# Tuning an antibody Fv against a DUF2846 protein

The starting design is an antibody Fv modelled against a DUF2846 domain-containing protein from Planctomycetota.

Target: MADQDETGVEIKLWFFPLAFFLFACTPRIQIDGKTYKRYWGTHFFDLAPGRHKVTIYFPYIFMPRCGENSVTIELEHDEVVCVSYFMPPWVFAKGFLSVS

Starting design: VH: QVQLQQSDAELVKPGASVKISCKASGYSFPFDEFHWAKQKPEQGLEWIGYIYALSNVAKYNEKFKGKATLTADKSSSTAYMQLNSLTSEDSAVYFCKREDDDHWGQGTTLTVSS VL: DIQMTQSPASLSVSVGETVTITCRASENIGKSLAWYQQKQGKSPQLLVYAASKLEDGVPSRFSGSGSGTQYSLKINSLQSEDFGSYYCQHTDKGTMTFGGGTRLEIK

Binder residues are tagged HC (heavy chain) or LC (light chain) and numbered sequentially along each chain; untagged residues belong to the target. All structures and binding changes here are computed, and none is confirmed by measurement.

The HC CDR-H2 loop lies against the target's largely hydrophobic loop from Pro59 to Pro64. Acidic residues in CDR-H1 and CDR-H3 face Arg28, Lys34, Lys37 and Arg65, while the LC sits around the turn at Asp32 and Gly33. Each new design is compared with the working design, the best so far.

## Design 1: HC Leu54Tyr, LC Ser32Val

Problem: HC Leu54 in CDR-H2 rests on Ile61. LC Ser32 in CDR-L1 touches Asp32 and hydrogen-bonds to the Gly33 backbone. Are these mutations predicted to be good or bad for binding?

Solution: Good, and this becomes the working design. HC Tyr54 stays on Ile61, and LC Val32 gives up the hydrogen bond but meets both Asp32 and Lys53. Nearby, HC Tyr52 now bonds to the Ile61 backbone. Better packing may explain the gain, though neither mutation can claim it alone.

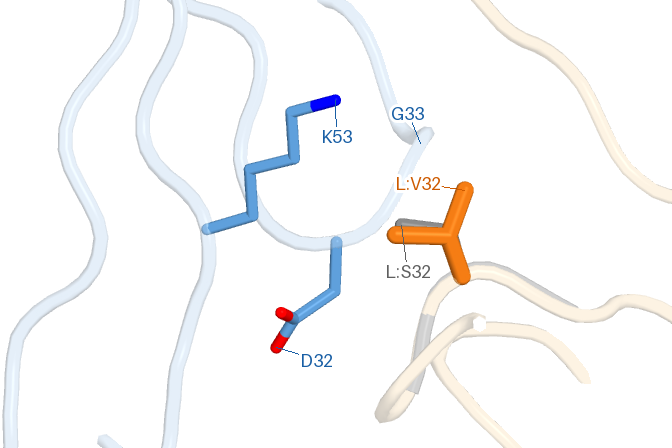
LC Ser32Val, with the old side chain gray, the new one orange, and target Asp32, Gly33 and Lys53 blue. Throughout, dashed lines are the polar contacts of just the one model drawn; the discussion ignores those that don't recur across predictions.

## Design 2: LC Lys53Thr

Problem: LC Lys53 in CDR-L2 now only grazes Asp46. By your best estimate, does threonine strengthen, weaken or preserve binding?

Solution: It roughly preserves it, by this estimate, and the working design stands. LC Thr53 makes no lasting contact, so the lysine probably contributes little.

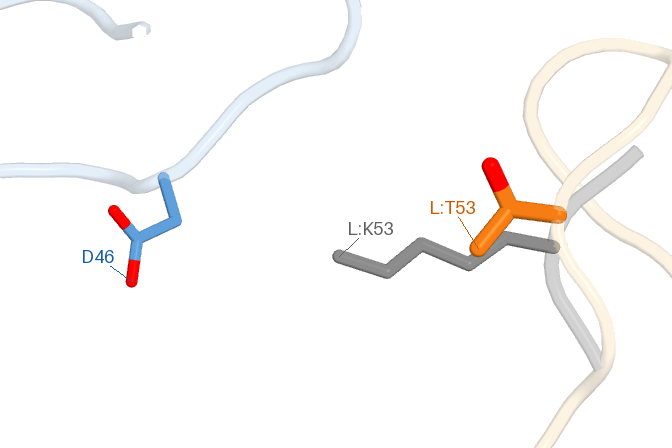
LC Lys53Thr beside target Asp46.

## Design 3: HC Asp100Arg

Problem: HC Asp100 in CDR-H3 forms salt bridges with Arg28 and Lys37. Can you tell me whether arginine loses or gains predicted affinity?

Solution: It gains, and the mutation carries forward. HC Arg100 lies against Arg28, Thr35 and Lys37. Its long side chain may pack well enough to offset the like charges, but the contacts do not fully explain the result.

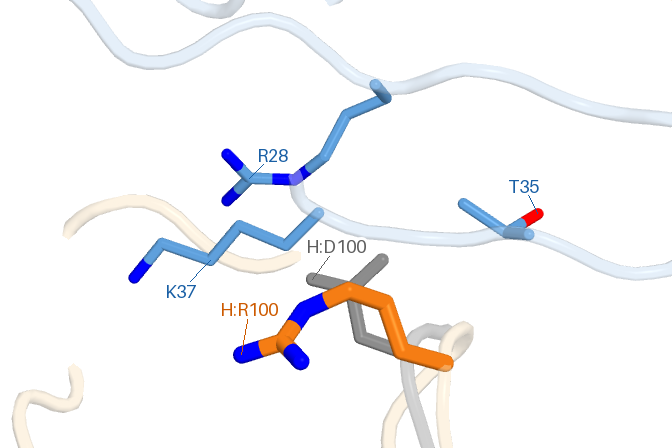
HC Asp100Arg with target Arg28, Thr35 and Lys37.

## Design 4: LC Lys31Asn, LC Tyr49Asp

Problem: LC Lys31 in CDR-L1 touches Asp32 and His52 and bonds to the Arg51 backbone. Framework residue LC Tyr49 leans on Lys34. Good or bad for modelled binding?

Solution: Bad, so both are dropped. LC Asn31 hardly reaches Asp32 and Arg51, and LC Asp49 touches Lys34 without forming a salt bridge. Both shorter side chains probably give up useful packing.

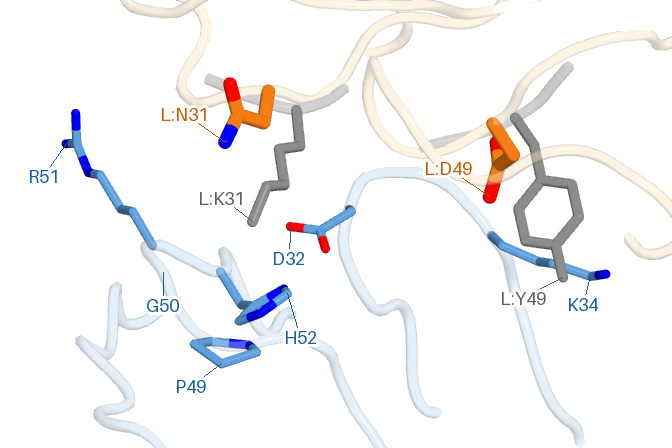
LC Lys31Asn and LC Tyr49Asp near target Asp32, Lys34, Arg51 and His52.

## Design 5: HC Phe31Arg, HC Asp32Lys, HC Tyr52Phe

Problem: In CDR-H1, HC Phe31 touches Pro59 and bonds through its backbone to Arg28, which also pairs with HC Asp32. HC Tyr52 covers Pro59, Met63 and Pro64 and bonds to the Ile61 backbone. Would you estimate stronger, weaker or unchanged binding?

Solution: Far weaker, by this estimate, and the design is discarded. It has no reliable placement on the target. New positive charges near Arg28 are plausible culprits, though the lost tyrosine hydroxyl may contribute.

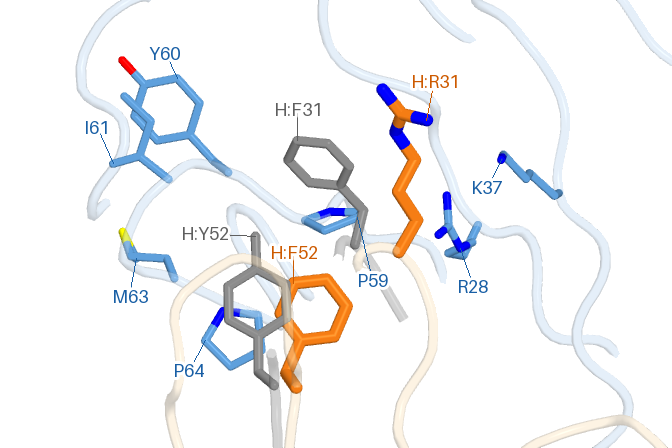
HC Tyr52Phe and HC Phe31Arg laid onto the working design's pose, near target Arg28, Pro59 and Pro64.

## Design 6: HC Tyr52Phe, HC Ser55Phe

Problem: Like HC Tyr52, its CDR-H2 neighbor HC Ser55 bonds to the Ile61 backbone; it also touches Phe62. With phenylalanine at both, is affinity expected to fall or rise?

Solution: It is expected to fall steeply, and neither mutation stays. The binding pose becomes uncertain. Both hydroxyls are gone, and a ring at HC 55 may crowd the target loop.

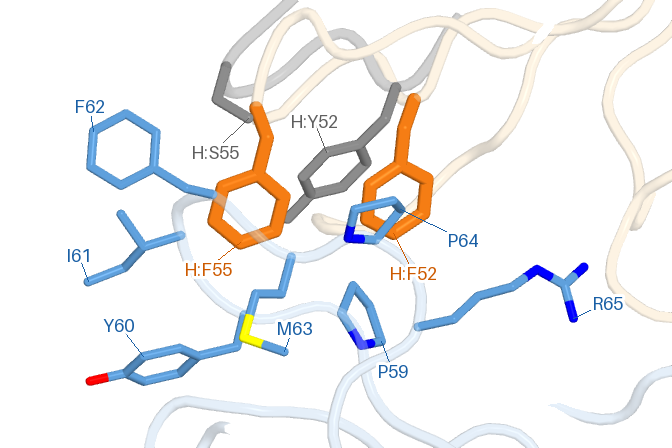
HC Tyr52Phe and HC Ser55Phe laid onto the working design's pose, beside target Ile61, Phe62 and Pro64.

## Design 7: HC Glu33Arg, LC Lys31Ser

Problem: HC Glu33 in CDR-H1 forms a salt bridge with Arg65, and LC Lys31 reaches Asp32, Arg51 and His52. Good or bad, in the prediction?

Solution: Very bad, and the pair is rejected. No convincing complex emerges. HC Arg33 probably turns attraction into repulsion, while LC Ser31 may be too short to keep the lysine's contacts.

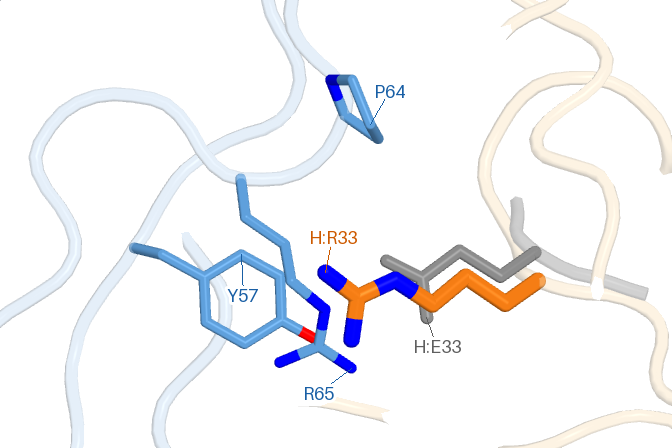
HC Glu33Arg laid onto the working design's pose, near target Tyr57, Pro64 and Arg65.

## Design 8: HC Tyr52Glu, HC Ser55Thr, LC Ala50Pro

Problem: HC Tyr52 and HC Ser55 hold the hydrophobic loop, and LC Ala50 in CDR-L2 touches Asp32. Do these mutations strengthen, weaken or preserve estimated binding?

Solution: They weaken the estimate greatly and are left behind. The Fv cannot be placed with confidence. A carboxylate likely suits the nonpolar loop poorly, but HC Thr55 or LC Pro50 could also disturb the fit.

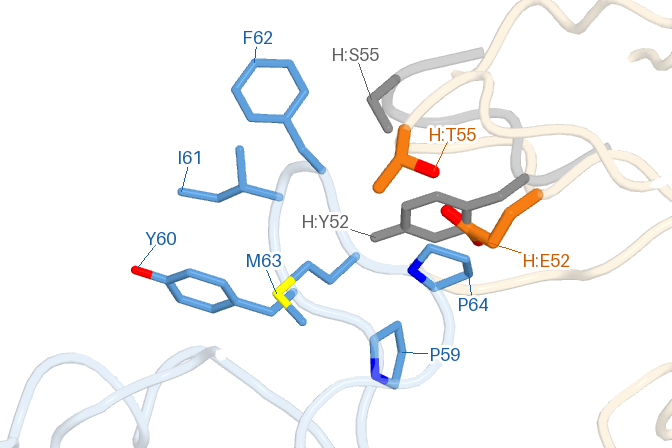
HC Tyr52Glu and HC Ser55Thr laid onto the working design's pose, along target Pro59 to Pro64.

## Design 9: LC Lys31Arg, LC Thr91Asp

Problem: LC Lys31 lies on Asp32 and His52, and LC Thr91 in CDR-L3 touches Gly33. Does this design lose or gain predicted affinity?

Solution: It loses, so the working design stands. LC Arg31 keeps the lysine's contacts and adds a bond to the Pro49 backbone, while LC Asp91 trades Gly33 for a bond to Gln30. The contacts do not explain the loss; partly burying the aspartate may be costly.

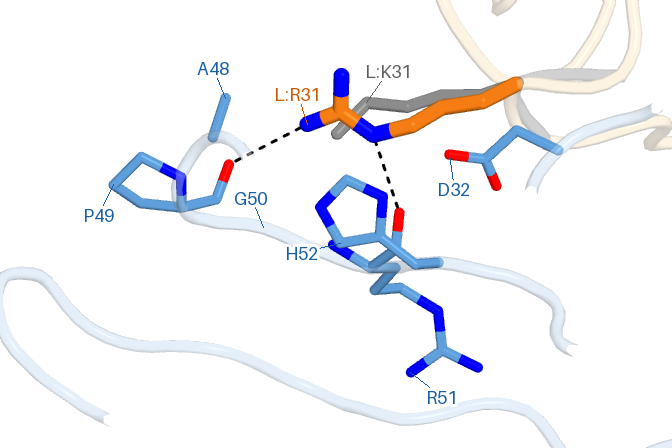
LC Lys31Arg with target Asp32, Pro49, Arg51 and His52.

## Design 10: HC Glu33Trp

Problem: HC Glu33 pairs with Arg65. Is tryptophan here predicted to be good or bad for binding?

Solution: Very bad, and the glutamate stays. The model settles on no trustworthy pose. Together with design 7, this suggests the position needs its negative charge, has little room for bulk, or both.

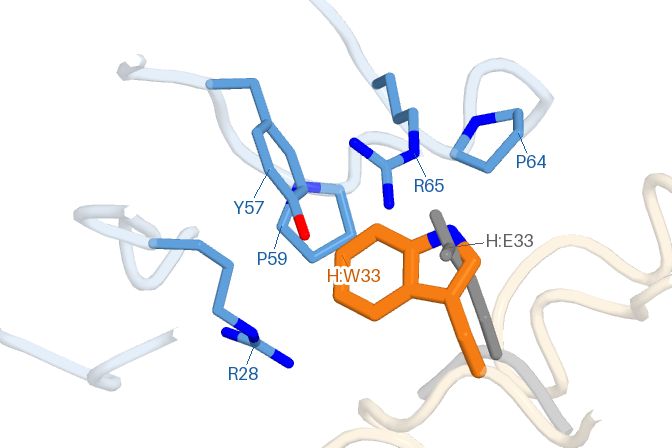
HC Glu33Trp laid onto the working design's pose, near target Tyr57, Pro59 and Arg65.

## Design 11: HC Tyr52Arg

Problem: HC Tyr52 spreads over Pro59, Met63 and Pro64. What is your best estimate for arginine: stronger, weaker or the same?

Solution: Much weaker, by this estimate, so the tyrosine remains. The docking becomes unreliable. A flexible, charged side chain probably cannot replace a flat ring against prolines.

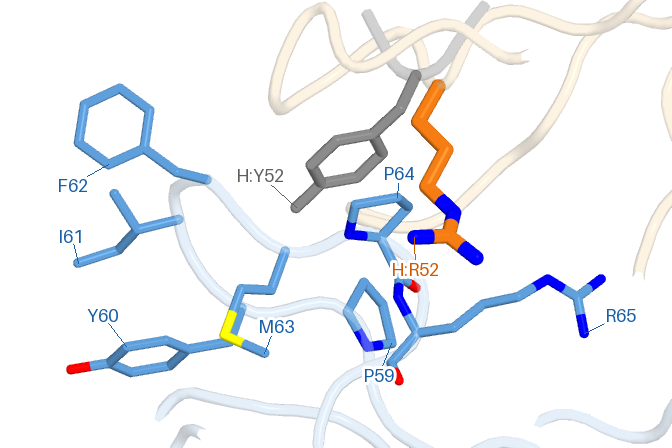
HC Tyr52Arg laid onto the working design's pose, beside target Pro59, Met63 and Pro64.

## Design 12: HC Arg100Ala, LC Tyr49Ile

Problem: HC Arg100 lies against Arg28, Thr35 and Lys37, and LC Tyr49 against Lys34. Is predicted affinity lost or gained?

Solution: Lost, and neither is kept. HC Ala100 reaches only Lys37. LC Ile49 still meets Lys34, but LC Lys31 slips off Asp32 and His52. Reduced packing on either chain could be responsible.

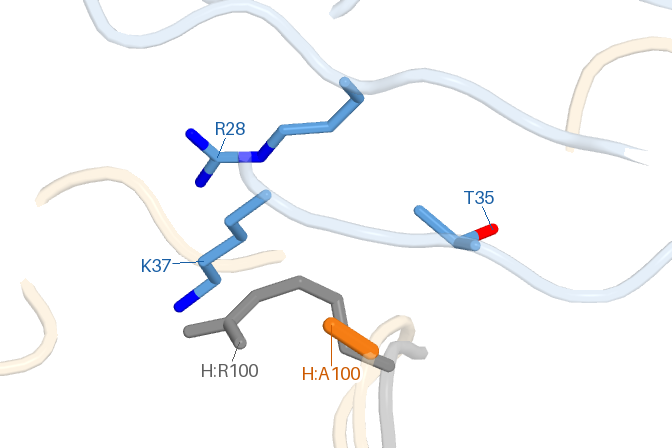
HC Arg100Ala with target Arg28, Thr35 and Lys37.

## Design 13: HC Tyr52Phe, HC Tyr54Leu, HC Arg100Asp

Problem: HC Tyr52 bonds to the Ile61 backbone, HC Tyr54 rests on Ile61, and HC Arg100 faces Arg28 and Lys37. Good or bad for computed binding?

Solution: Bad, and the working design stands. HC Phe52 lacks the hydrogen bond but covers Pro59, Tyr60 and Pro64; HC Leu54 stays on Ile61; HC Asp100 regains its salt bridges. Undoing design 3 probably accounts for some of the loss. The pose survives, so HC Phe52 does not always abolish it.

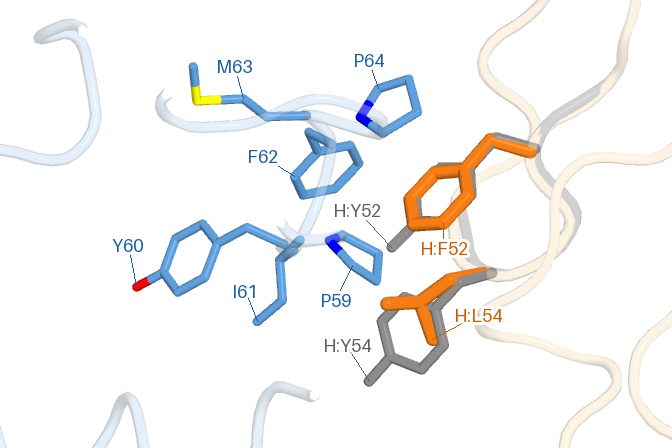
HC Tyr52Phe and HC Tyr54Leu along target Pro59 to Pro64.

## Design 14: LC Tyr49Trp

Problem: LC Tyr49 leans on Lys34. Would you estimate that a larger ring strengthens, weakens or preserves binding?

Solution: It weakens it, by this estimate, and is not kept. LC Trp49 still touches Lys34, but LC Lys31 comes away from Asp32 and His52. As isoleucine in design 12 accompanies the same slip, tyrosine's particular shape may help seat the LC.

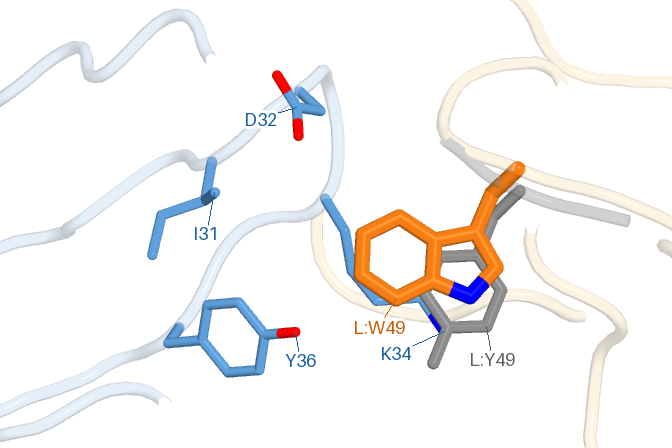
LC Tyr49Trp near target Asp32, Lys34 and Tyr36.

## Design 15: HC Ser55Gly, HC Asp102Ile, LC Thr91Asn

Problem: HC Ser55 bonds to the Ile61 backbone and touches Phe62, HC Asp102 in CDR-H3 pairs with Lys34, and LC Thr91 touches Gly33. Does predicted affinity fall or rise?

Solution: It rises, and this becomes the working design. HC Gly55 only brushes Phe62 and HC Ile102 has no stable partner, but LC Asn91 bonds to the Gly33 backbone. HC Tyr52 now also covers Ile61 and Phe62, and HC Val57 reaches Phe62. Glycine may let the loops nestle closer, though no mutation is tested alone.

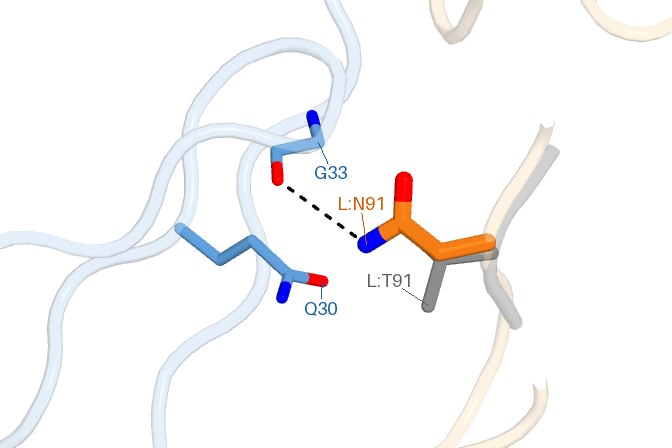
LC Thr91Asn with target Gln30 and Gly33.

## Design 16: HC Asp32Gln

Problem: HC Asp32 forms a salt bridge with Arg28. Is a neutral glutamine predicted to be good or bad?

Solution: Very bad, so the aspartate stays. HC Gln32 holds no steady contact with the target, suggesting that this salt bridge is an important anchor.

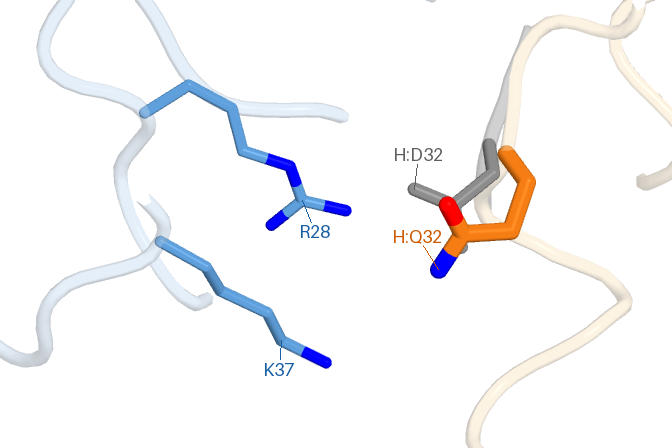
HC Asp32Gln near target Arg28 and Lys37.

## Design 17: HC Phe31Ile, HC Tyr52Lys

Problem: HC Phe31 touches Pro59 and Arg28, and HC Tyr52 spans Pro59 and Ile61 through Pro64. What is your estimate: stronger, weaker or preserved?

Solution: Far weaker, by this estimate, and both are dropped. The complex has no dependable arrangement. Lysine probably fails at HC 52 as arginine does, leaving the effect of HC Ile31 unknown.

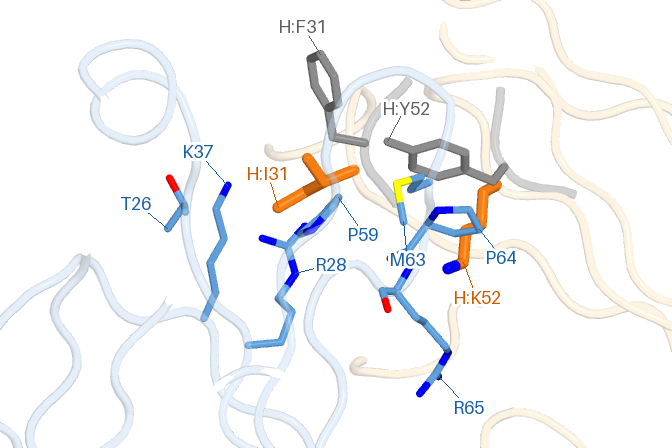
HC Tyr52Lys and HC Phe31Ile laid onto the working design's pose, near target Arg28, Pro59 and Pro64.

## Design 18: HC Tyr54Phe, LC Lys93Arg

Problem: HC Tyr54 rests on Ile61 and Phe62, while LC Lys93 in CDR-L3 skims Arg65 and Glu68. Is there a predicted loss or gain of affinity?

Solution: Neither, and the working design stands. HC Phe54 keeps the same partners, and LC Arg93 settles against Glu68. The hydroxyl at HC 54 appears dispensable.

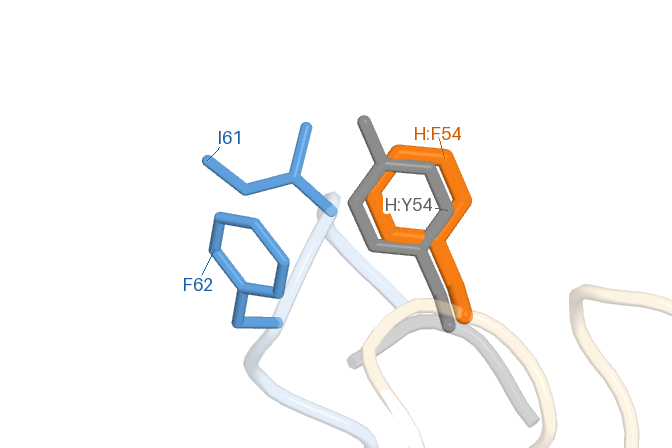
HC Tyr54Phe with target Ile61 and Phe62.

## The final design and what the target wants

The best overall is design 15, predicted to bind far better than the start, with a confidently modelled interface. It carries HC Leu54Tyr, HC Ser55Gly, HC Asp100Arg, HC Asp102Ile, LC Ser32Val and LC Thr91Asn.

Final design: VH: QVQLQQSDAELVKPGASVKISCKASGYSFPFDEFHWAKQKPEQGLEWIGYIYAYGNVAKYNEKFKGKATLTADKSSSTAYMQLNSLTSEDSAVYFCKRERDIHWGQGTTLTVSS VL: DIQMTQSPASLSVSVGETVTITCRASENIGKVLAWYQQKQGKSPQLLVYAASKLEDGVPSRFSGSGSGTQYSLKINSLQSEDFGSYYCQHNDKGTMTFGGGTRLEIK

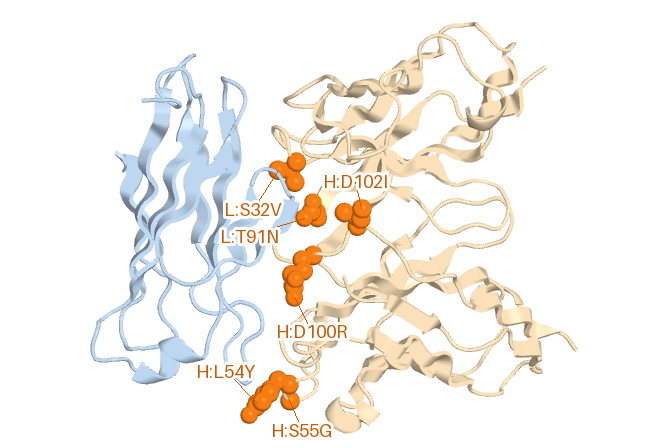
The final complex, with the target pale blue, the binder pale orange, and side chains that differ from the start as orange spheres.

The predictions favor acidic residues at HC 32 and HC 33, facing Arg28 and Arg65, and tyrosine at HC 52 against the Pro59 to Pro64 loop. With less certainty, since these change alongside other positions, they favor an aromatic ring at HC 54, glycine at HC 55, valine at LC 32, and asparagine at LC 91 bonding to Gly33. LC Tyr49 on Lys34 and LC Lys31 on Asp32 and His52 are best retained.

Charge matching alone is an unreliable guide: the predictions prefer arginine to aspartate at HC 100, beside Arg28 and Lys37, and tolerate losing the HC Asp102 salt bridge in design 15. They argue most strongly against removing either CDR-H1 acid or placing a charged side chain at HC 52.